User: The target is a MAM domain-containing protein from Onchocercidae, possibly just one domain of it, and the binder is an antibody Fv.

Target: MEEEKYEERRATLSFSYWRSNNISKLDVCIAQQNAFICTYTAPDIVGNELRWIKQKITLSNNLLTPFKIVFRARNIHTPSDIVAVDEIEYSNYPPKAFSSSVCFI

Starting design: VH: EVQLQQSGAELVRPGALVKLSCKASGFNLNYYPIHWVKQRPEQGLELIGWILPLFDRTIYDPKFQDKASITADTSSNTAYLQLSSLTSEDTAVYYCARTDPTRQLYWGQGTTLTVSS VL: DIKMTQSPSSMSASLGESVTITCKASRDIGNHISWYQQKPWKSPKTLIYYNSKLADGVPSRFSGSGSGQDYSLTISSLESDDTATYYCLQEYSEPYTFGSGTKLELK

Co-folded model of the target and the binder:
Amino acid sequence: MEEEKYEERRATLSFSYWRSNNISKLDVCIAQQNAFICTYTAPDIVGNELRWIKQKITLSNNLLTPFKIVFRARNIHTPSDIVAVDEIEYSNYPPKAFSSSVCFI
Amino acid sequence: EVQLQQSGAELVRPGALVKLSCKASGFNLNYYPIHWVKQRPEQGLELIGWILPLFDRTIYDPKFQDKASITADTSSNTAYLQLSSLTSEDTAVYYCARTDPTRQLYWGQGTTLTVSS
Amino acid sequence: DIKMTQSPSSMSASLGESVTITCKASRDIGNHISWYQQKPWKSPKTLIYYNSKLADGVPSRFSGSGSGQDYSLTISSLESDDTATYYCLQEYSEPYTFGSGTKLELK
Repeated sequence: MEEEKYEERRATLSFSYWRSNNISKLDVCIAQQNAFICTYTAPDIVGNELRWIKQKITLSNNLLTPFKIVFRARNIHTPSDIVAVDEIEYSNYPPKAFSSSVCFI
Repeated sequence: EVQLQQSGAELVRPGALVKLSCKASGFNLNYYPIHWVKQRPEQGLELIGWILPLFDRTIYDPKFQDKASITADTSSNTAYLQLSSLTSEDTAVYYCARTDPTRQLYWGQGTTLTVSS
Repeated sequence: DIKMTQSPSSMSASLGESVTITCKASRDIGNHISWYQQKPWKSPKTLIYYNSKLADGVPSRFSGSGSGQDYSLTISSLESDDTATYYCLQEYSEPYTFGSGTKLELK
């Protein structure tokens, strides 16, 4: 009577981000023992407003091995190139005892 | 609708201190880098520095570090440029400007400062 | 500080011609350059950002190009309204620095 024995694990990541410009990019990546794969890149802001943006993404695949969630900023060259992340929440369904961690680079 | 309204022209004596204002409308100044730019006819455009109130961050060109003080009051949606120990070299038009996601600048109308004995 | 050497300092050209304004940076600035137009008695206006990207509302006859240390703004099909002073700005390293400007007059 184990319905979850054959289901692939799924996880969601919720966060807010703020970017000073579209030249600087934000990726969300998964780092595991022998793999580093970026599954989300924040889209360019279409209007001309700078604001906090709330985002929720589904982390793909079976995450049974230890992994790190990595927020990666790209094209950060001067102090005015800012990528900020806040309100990070992780949810794994169905809940498991395995651990995961978040890393900023 | 996005506007930066700068304070009026100033005529001041050497050695004085002046505080120029830049009032934002149509956006919340807290979330935007606000730049200050000096323009003299023979010197062109010079960036003085910028402030980002969201993270309490202020950056100056070293050339202006002992001359200029950039502040903001988010409750009045206004940025300020204070210039001290004024000399004739400070006679210029001063602009404030806001960035957008492309890093381009949206400029105020400018404030003329004249330092005259 | 990164020095931006802008040339020419002034020029005259006829309606319908193309002109090119150059900026040479004292070091590689990785396409972190923007171009501004300033008409008499007016605030500057952005034409080009990130080397080659056209600002909203700017006609496509304005274009930016270059790499490394050498960059240019090209204005094709000149119109009388293009009489202005043009500035480059490097955004690679603070303090950000402007070129000295190019005054363009239509004959």

How does this design sit on the target?

Reply: Every structure and outcome here is computed, and none rests on a binding measurement. Numbering runs sequentially along each chain.

Heavy-chain Leu52, Leu54 and Phe55 gather around target Trp18. Heavy-chain Trp50 and Arg57, with light-chain Tyr92, Glu94 and Tyr96, meet the target loop from His77 to Ile82. Heavy-chain Tyr32 and Pro101 lie against target Leu50, while heavy-chain Arg103 forms a salt bridge with target Asp81.

User: The first step combines heavy-chain Tyr32Ser and Arg98Ser. The tyrosine rests on target Glu49 and Leu50 and hydrogen-bonds to the latter's backbone; the arginine bonds to the backbone of target Asn48. What happens?

Reply: The modelled interface deteriorates, so the starting design remains the template. Heavy-chain Ser32 only grazes target Leu50, and Ser98 makes no lasting contact. Serine is probably too short to reach this loop, though the two effects cannot be separated.

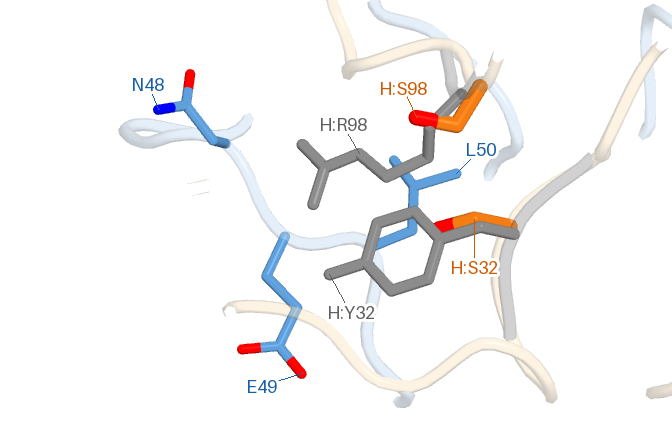
Heavy-chain Tyr32Ser and Arg98Ser, old side chains gray and new ones orange, with target Asn48, Glu49 and Leu50 in blue. The close-ups each come from a single predicted structure, whose polar contacts are dashed; a bond that most other predictions lack is treated as absent in the text.

User: What about heavy-chain Trp50Leu with Arg57Phe? The tryptophan covers target Pro79 and Ser80; the arginine touches target Pro79 and Ile82 and bonds to the proline's backbone.

Reply: This design is far less likely to bind, by the model, and is dropped. No reliable placement emerges, so new contacts cannot be read. Losing a broad ring and a hydrogen-bond donor together may undermine the hold on this loop.

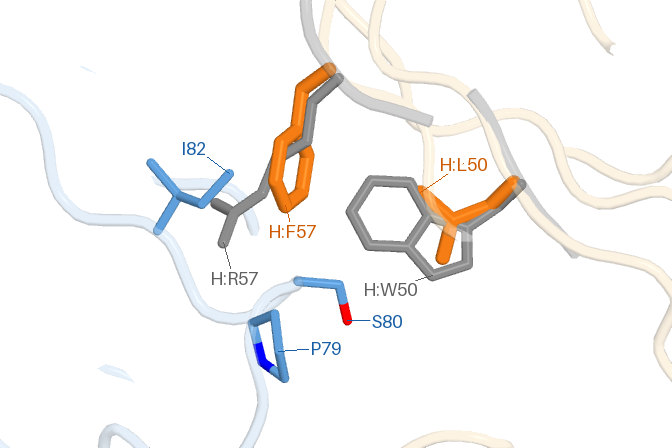
Heavy-chain Trp50Leu and Arg57Phe with target Pro79, Ser80 and Ile82.

User: And heavy-chain Pro33Leu? The proline only brushes target Leu50.

Reply: The modelled interface improves, and this becomes the template. The leucine lies against target Ser80, plausibly filling space that proline leaves open. Heavy-chain Tyr31 and Ile59 gain contacts with target Leu50 and Pro79 respectively, and heavy-chain Tyr32 bonds to the backbone of target Asn48. Light-chain Tyr50 and Tyr92 let go of target Ile23 and His77.

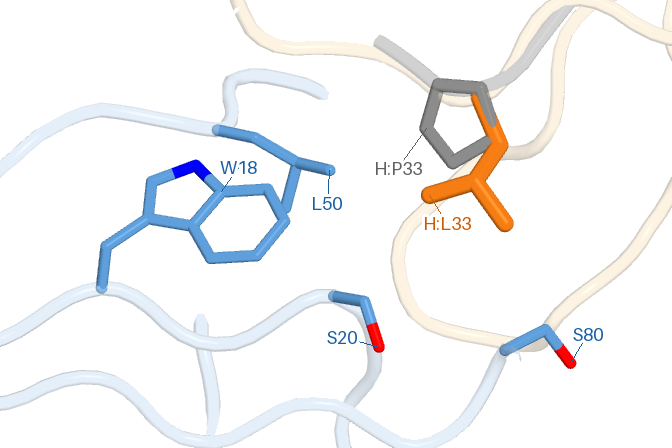
Heavy-chain Pro33Leu with target Trp18, Ser20, Leu50 and Ser80.

User: Next come heavy-chain Leu33Ile, at that contact with target Ser80, and Pro53Thr, where the proline has no regular target partner.

Reply: The prediction hardly moves, and the template stays. Isoleucine also meets target Ser80, while threonine remains out of contact. Either branched hydrophobic side chain seems to suit heavy-chain position 33.

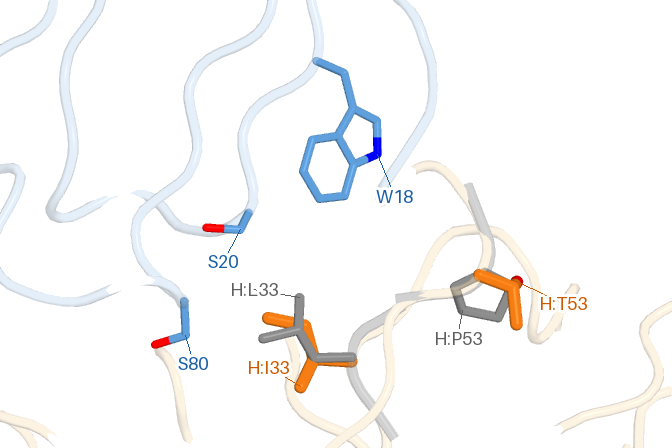
Heavy-chain Leu33Ile and Pro53Thr with target Trp18, Ser20 and Ser80.

User: Light-chain Tyr96 leans on target Thr78 and hydrogen-bonds to it and Ser80. What does Tyr96Ser do?

Reply: It is predicted to be harmless, though it is not kept. Serine loses those contacts, and light-chain Glu94 loses its bonds to target Ser80. The contacts do not explain why this costs so little.

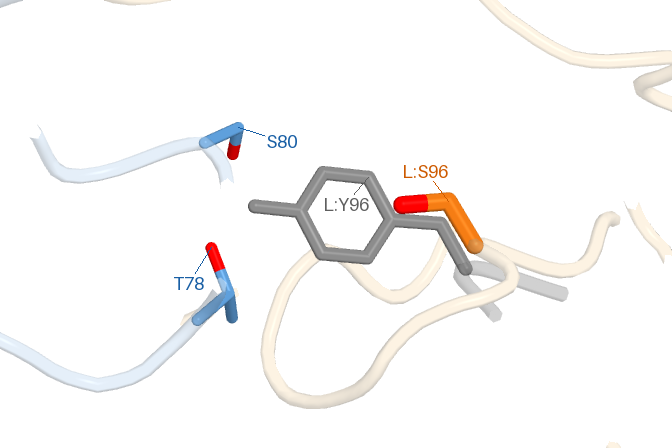
Light-chain Tyr96Ser with target Thr78 and Ser80.

User: In the template, light-chain Glu94 touches target Thr78 and Pro79 and bonds to the backbone and side chain of Ser80. How does Glu94His fare?

Reply: It is about as likely to bind, by the model, and the template stands. Histidine keeps only the contact with target Pro79, suggesting that the glutamate's hydrogen bonds add little overall.

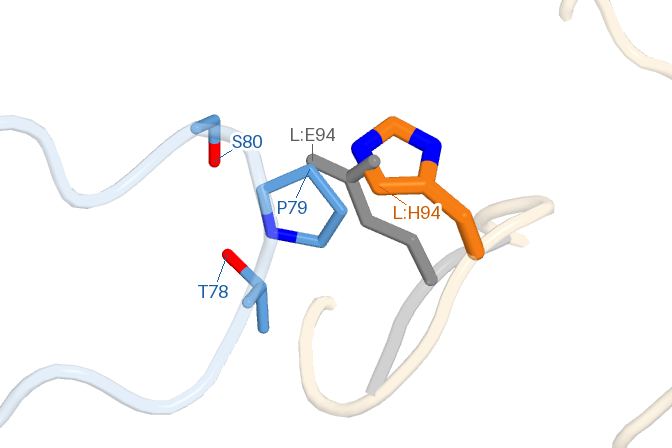
Light-chain Glu94His with target Thr78, Pro79 and Ser80.

User: What if heavy-chain Leu33Gln replaces the leucine lying against target Ser80?

Reply: That substitution is predicted to be harmful, so leucine stays. Glutamine hydrogen-bonds to target Ser80, but heavy-chain Arg57 and Ile59 no longer press against target Pro79. Nonpolar packing apparently serves better here than an amide that must shed water to make its bond.

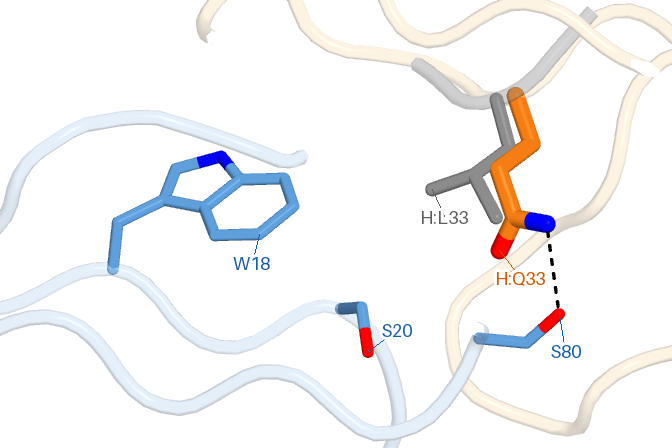
Heavy-chain Leu33Gln with target Trp18, Ser20 and Ser80.

User: This step pairs heavy-chain Tyr32Ile with light-chain Glu94Met. The tyrosine rests on target Leu50 and bonds to the Asn48 and Leu50 backbones; the glutamate engages target Thr78 through Ser80.

Reply: The modelled interface deteriorates, and neither is kept. Isoleucine still touches target Leu50 and methionine target Pro79, but both positions lose their hydrogen bonds. Since light-chain position 94 tolerates histidine, the missing tyrosine is the likelier cause, although this pairing cannot prove it.

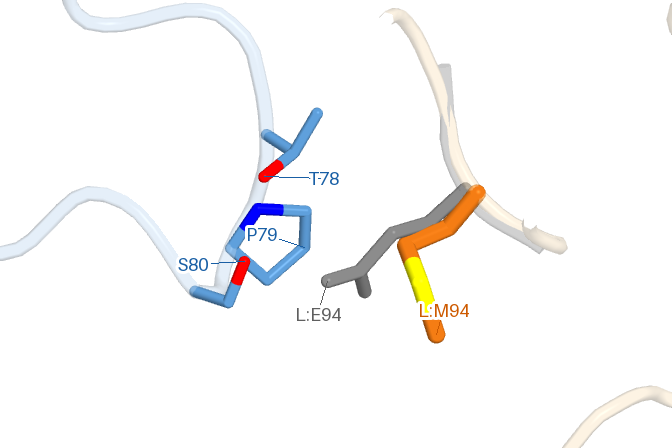
Light-chain Glu94Met with target Thr78, Pro79 and Ser80.

User: And heavy-chain Tyr32Phe alone, at the same contacts with target Asn48 and Leu50?

Reply: The modelled interface holds level, and the template keeps tyrosine. Phenylalanine lies against target Glu49 and Leu50 without either hydrogen bond, which suggests that the ring matters more than the hydroxyl.

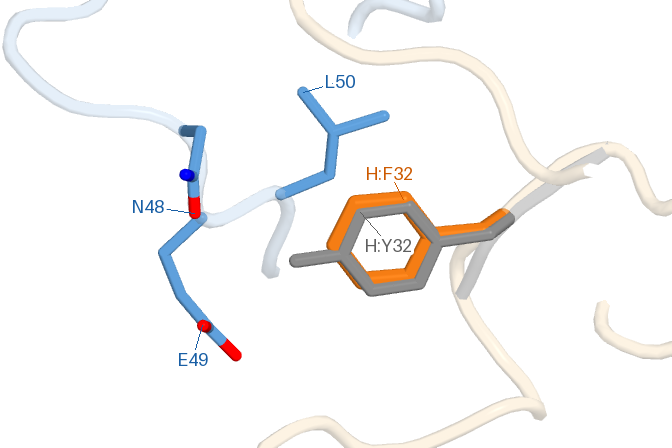
Heavy-chain Tyr32Phe with target Asn48, Glu49 and Leu50.

User: What of heavy-chain Pro101Ala with Arg103Lys? The proline touches target Ile45, Asn48 and Leu50 and shares a backbone hydrogen bond with Asn22. The arginine meets target Asn21 and Ile23 and pairs with Asp81.

Reply: Together they are predicted to be helpful, and both enter the template. Alanine gives up target Leu50 but keeps the other contacts and adds a backbone bond to target Asn48. Lysine retains target Asn21 and the salt bridge. Unlike proline, alanine has a backbone NH to donate, which may explain the gain, but neither substitution is tested alone.

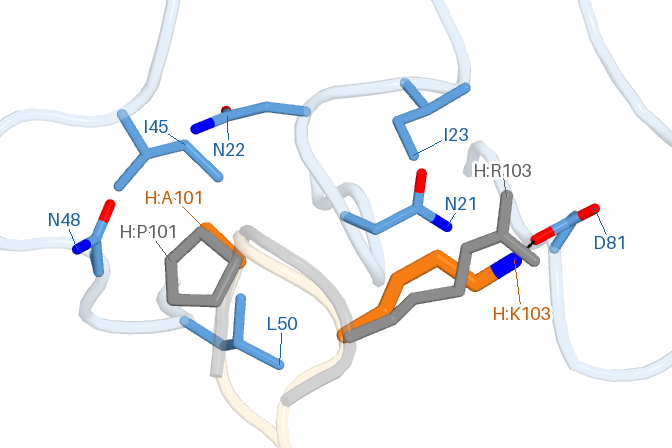
Heavy-chain Pro101Ala and Arg103Lys with target Asn21, Asn22, Ile23, Ile45, Asn48, Leu50 and Asp81.

User: Now take heavy-chain Leu54Val with Arg57Pro. The leucine contacts target Trp18 and Trp52; the arginine still bonds to target Pro79 and touches it and Ile82.

Reply: The modelled interface deteriorates sharply, and the pair is discarded. Neither new residue stays in touch with the target. Valine may fall short of the tryptophans, while proline cannot donate the hydrogen bond and may distort the binder's loop.

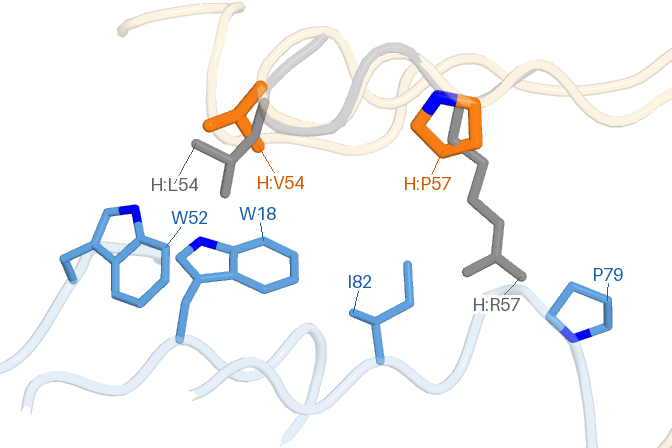
Heavy-chain Leu54Val and Arg57Pro with target Trp18, Trp52, Pro79 and Ile82.

User: How about heavy-chain Arg57Lys, at those contacts with target Pro79 and Ile82?

Reply: Predicted binding is essentially unchanged, and arginine stays. Lysine loses the packing but preserves the bond to the backbone of target Pro79, so a long donor may be what counts.

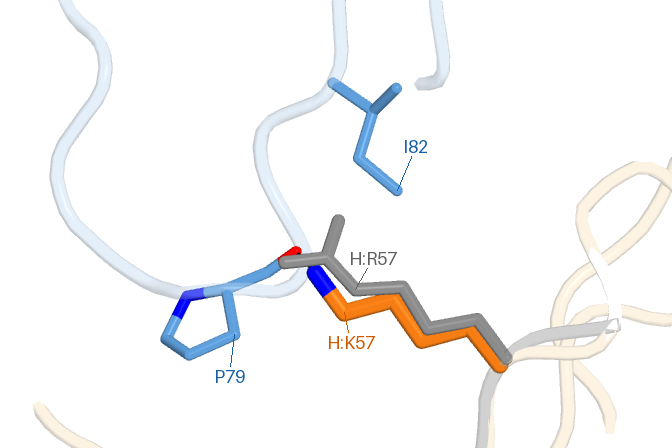
Heavy-chain Arg57Lys with target Pro79 and Ile82.

User: Light-chain His32 now sits against target His77. What follows from His32Gln?

Reply: The substitution is predicted to be harmless, without displacing the template. Glutamine meets target Ile23 instead, as does heavy-chain Lys103, perhaps offsetting the lost contact.

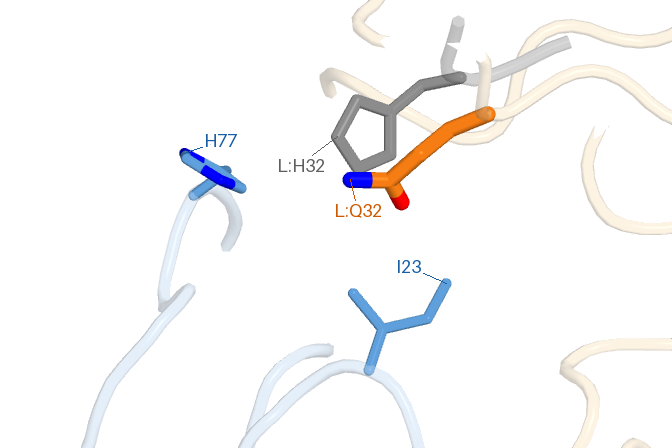
Light-chain His32Gln with target Ile23 and His77.

User: And heavy-chain Tyr31Asn, where the tyrosine now rests on target Trp52?

Reply: By the model, binding is about equally likely, so tyrosine remains. A backbone hydrogen bond with target Trp18 replaces the ring contact, apparently an even trade.

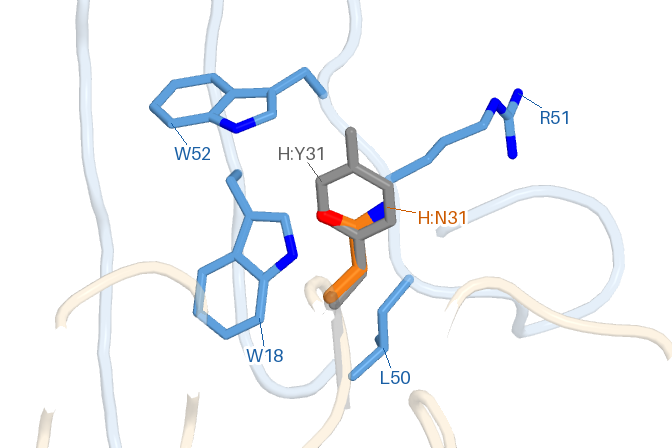
Heavy-chain Tyr31Asn with target Trp18, Leu50, Arg51 and Trp52.

User: Suppose heavy-chain Tyr31Asn, again at target Trp52, comes with light-chain Ala55Glu, whose alanine has no settled target contact.

Reply: The modelled interface is about as good, and the template is unchanged. Asparagine only skims target Trp18, Leu50 and Arg51, and glutamate finds no lasting partner. Both positions seem peripheral.

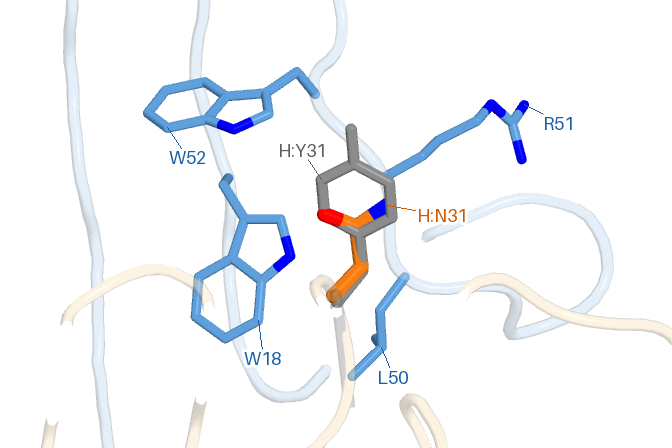
Heavy-chain Tyr31Asn beside target Trp18, Leu50, Arg51 and Trp52.

User: Which design is best overall?

Reply: The template carrying heavy-chain Pro33Leu, Pro101Ala and Arg103Lys. By the model, it is far more likely to bind than the starting design, and its interface is predicted with confidence.

Final design: VH: EVQLQQSGAELVRPGALVKLSCKASGFNLNYYLIHWVKQRPEQGLELIGWILPLFDRTIYDPKFQDKASITADTSSNTAYLQLSSLTSEDTAVYYCARTDATKQLYWGQGTTLTVSS VL: DIKMTQSPSSMSASLGESVTITCKASRDIGNHISWYQQKPWKSPKTLIYYNSKLADGVPSRFSGSGSGQDYSLTISSLESDDTATYYCLQEYSEPYTFGSGTKLELK

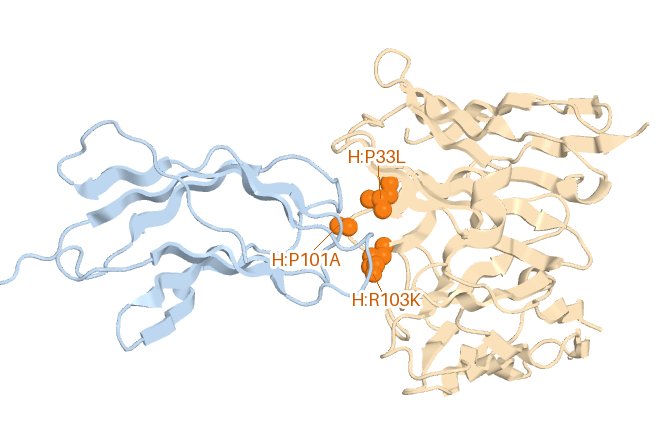
The whole final complex, target pale blue and binder pale orange, with side chains that differ from the start as orange spheres.

User: What does this target want from a binder?

Reply: The predictions favor an aromatic ring at heavy-chain position 32 against target Leu50, and leucine or isoleucine at heavy-chain 33 against target Ser80. They favor heavy-chain Ala101 and Lys103 as a pair, providing backbone bonds to target Asn22 and Asn48 and a positive charge beside Asp81. Arginine or lysine suits heavy-chain 57, donating to the backbone of target Pro79. Hydrophobic heavy-chain Trp50, Leu52, Leu54 and Phe55 cover target Pro79, Trp18 and Trp52, though their individual contributions are untested.

Heavy-chain 31 and light-chain 32, 94 and 96 appear more forgiving. The predictions disfavor glutamine at heavy-chain 33 and the pairs that remove the ring at heavy-chain 32. Most of all, they disfavor losing the donor at heavy-chain 57 while also shrinking heavy-chain Trp50 or Leu54.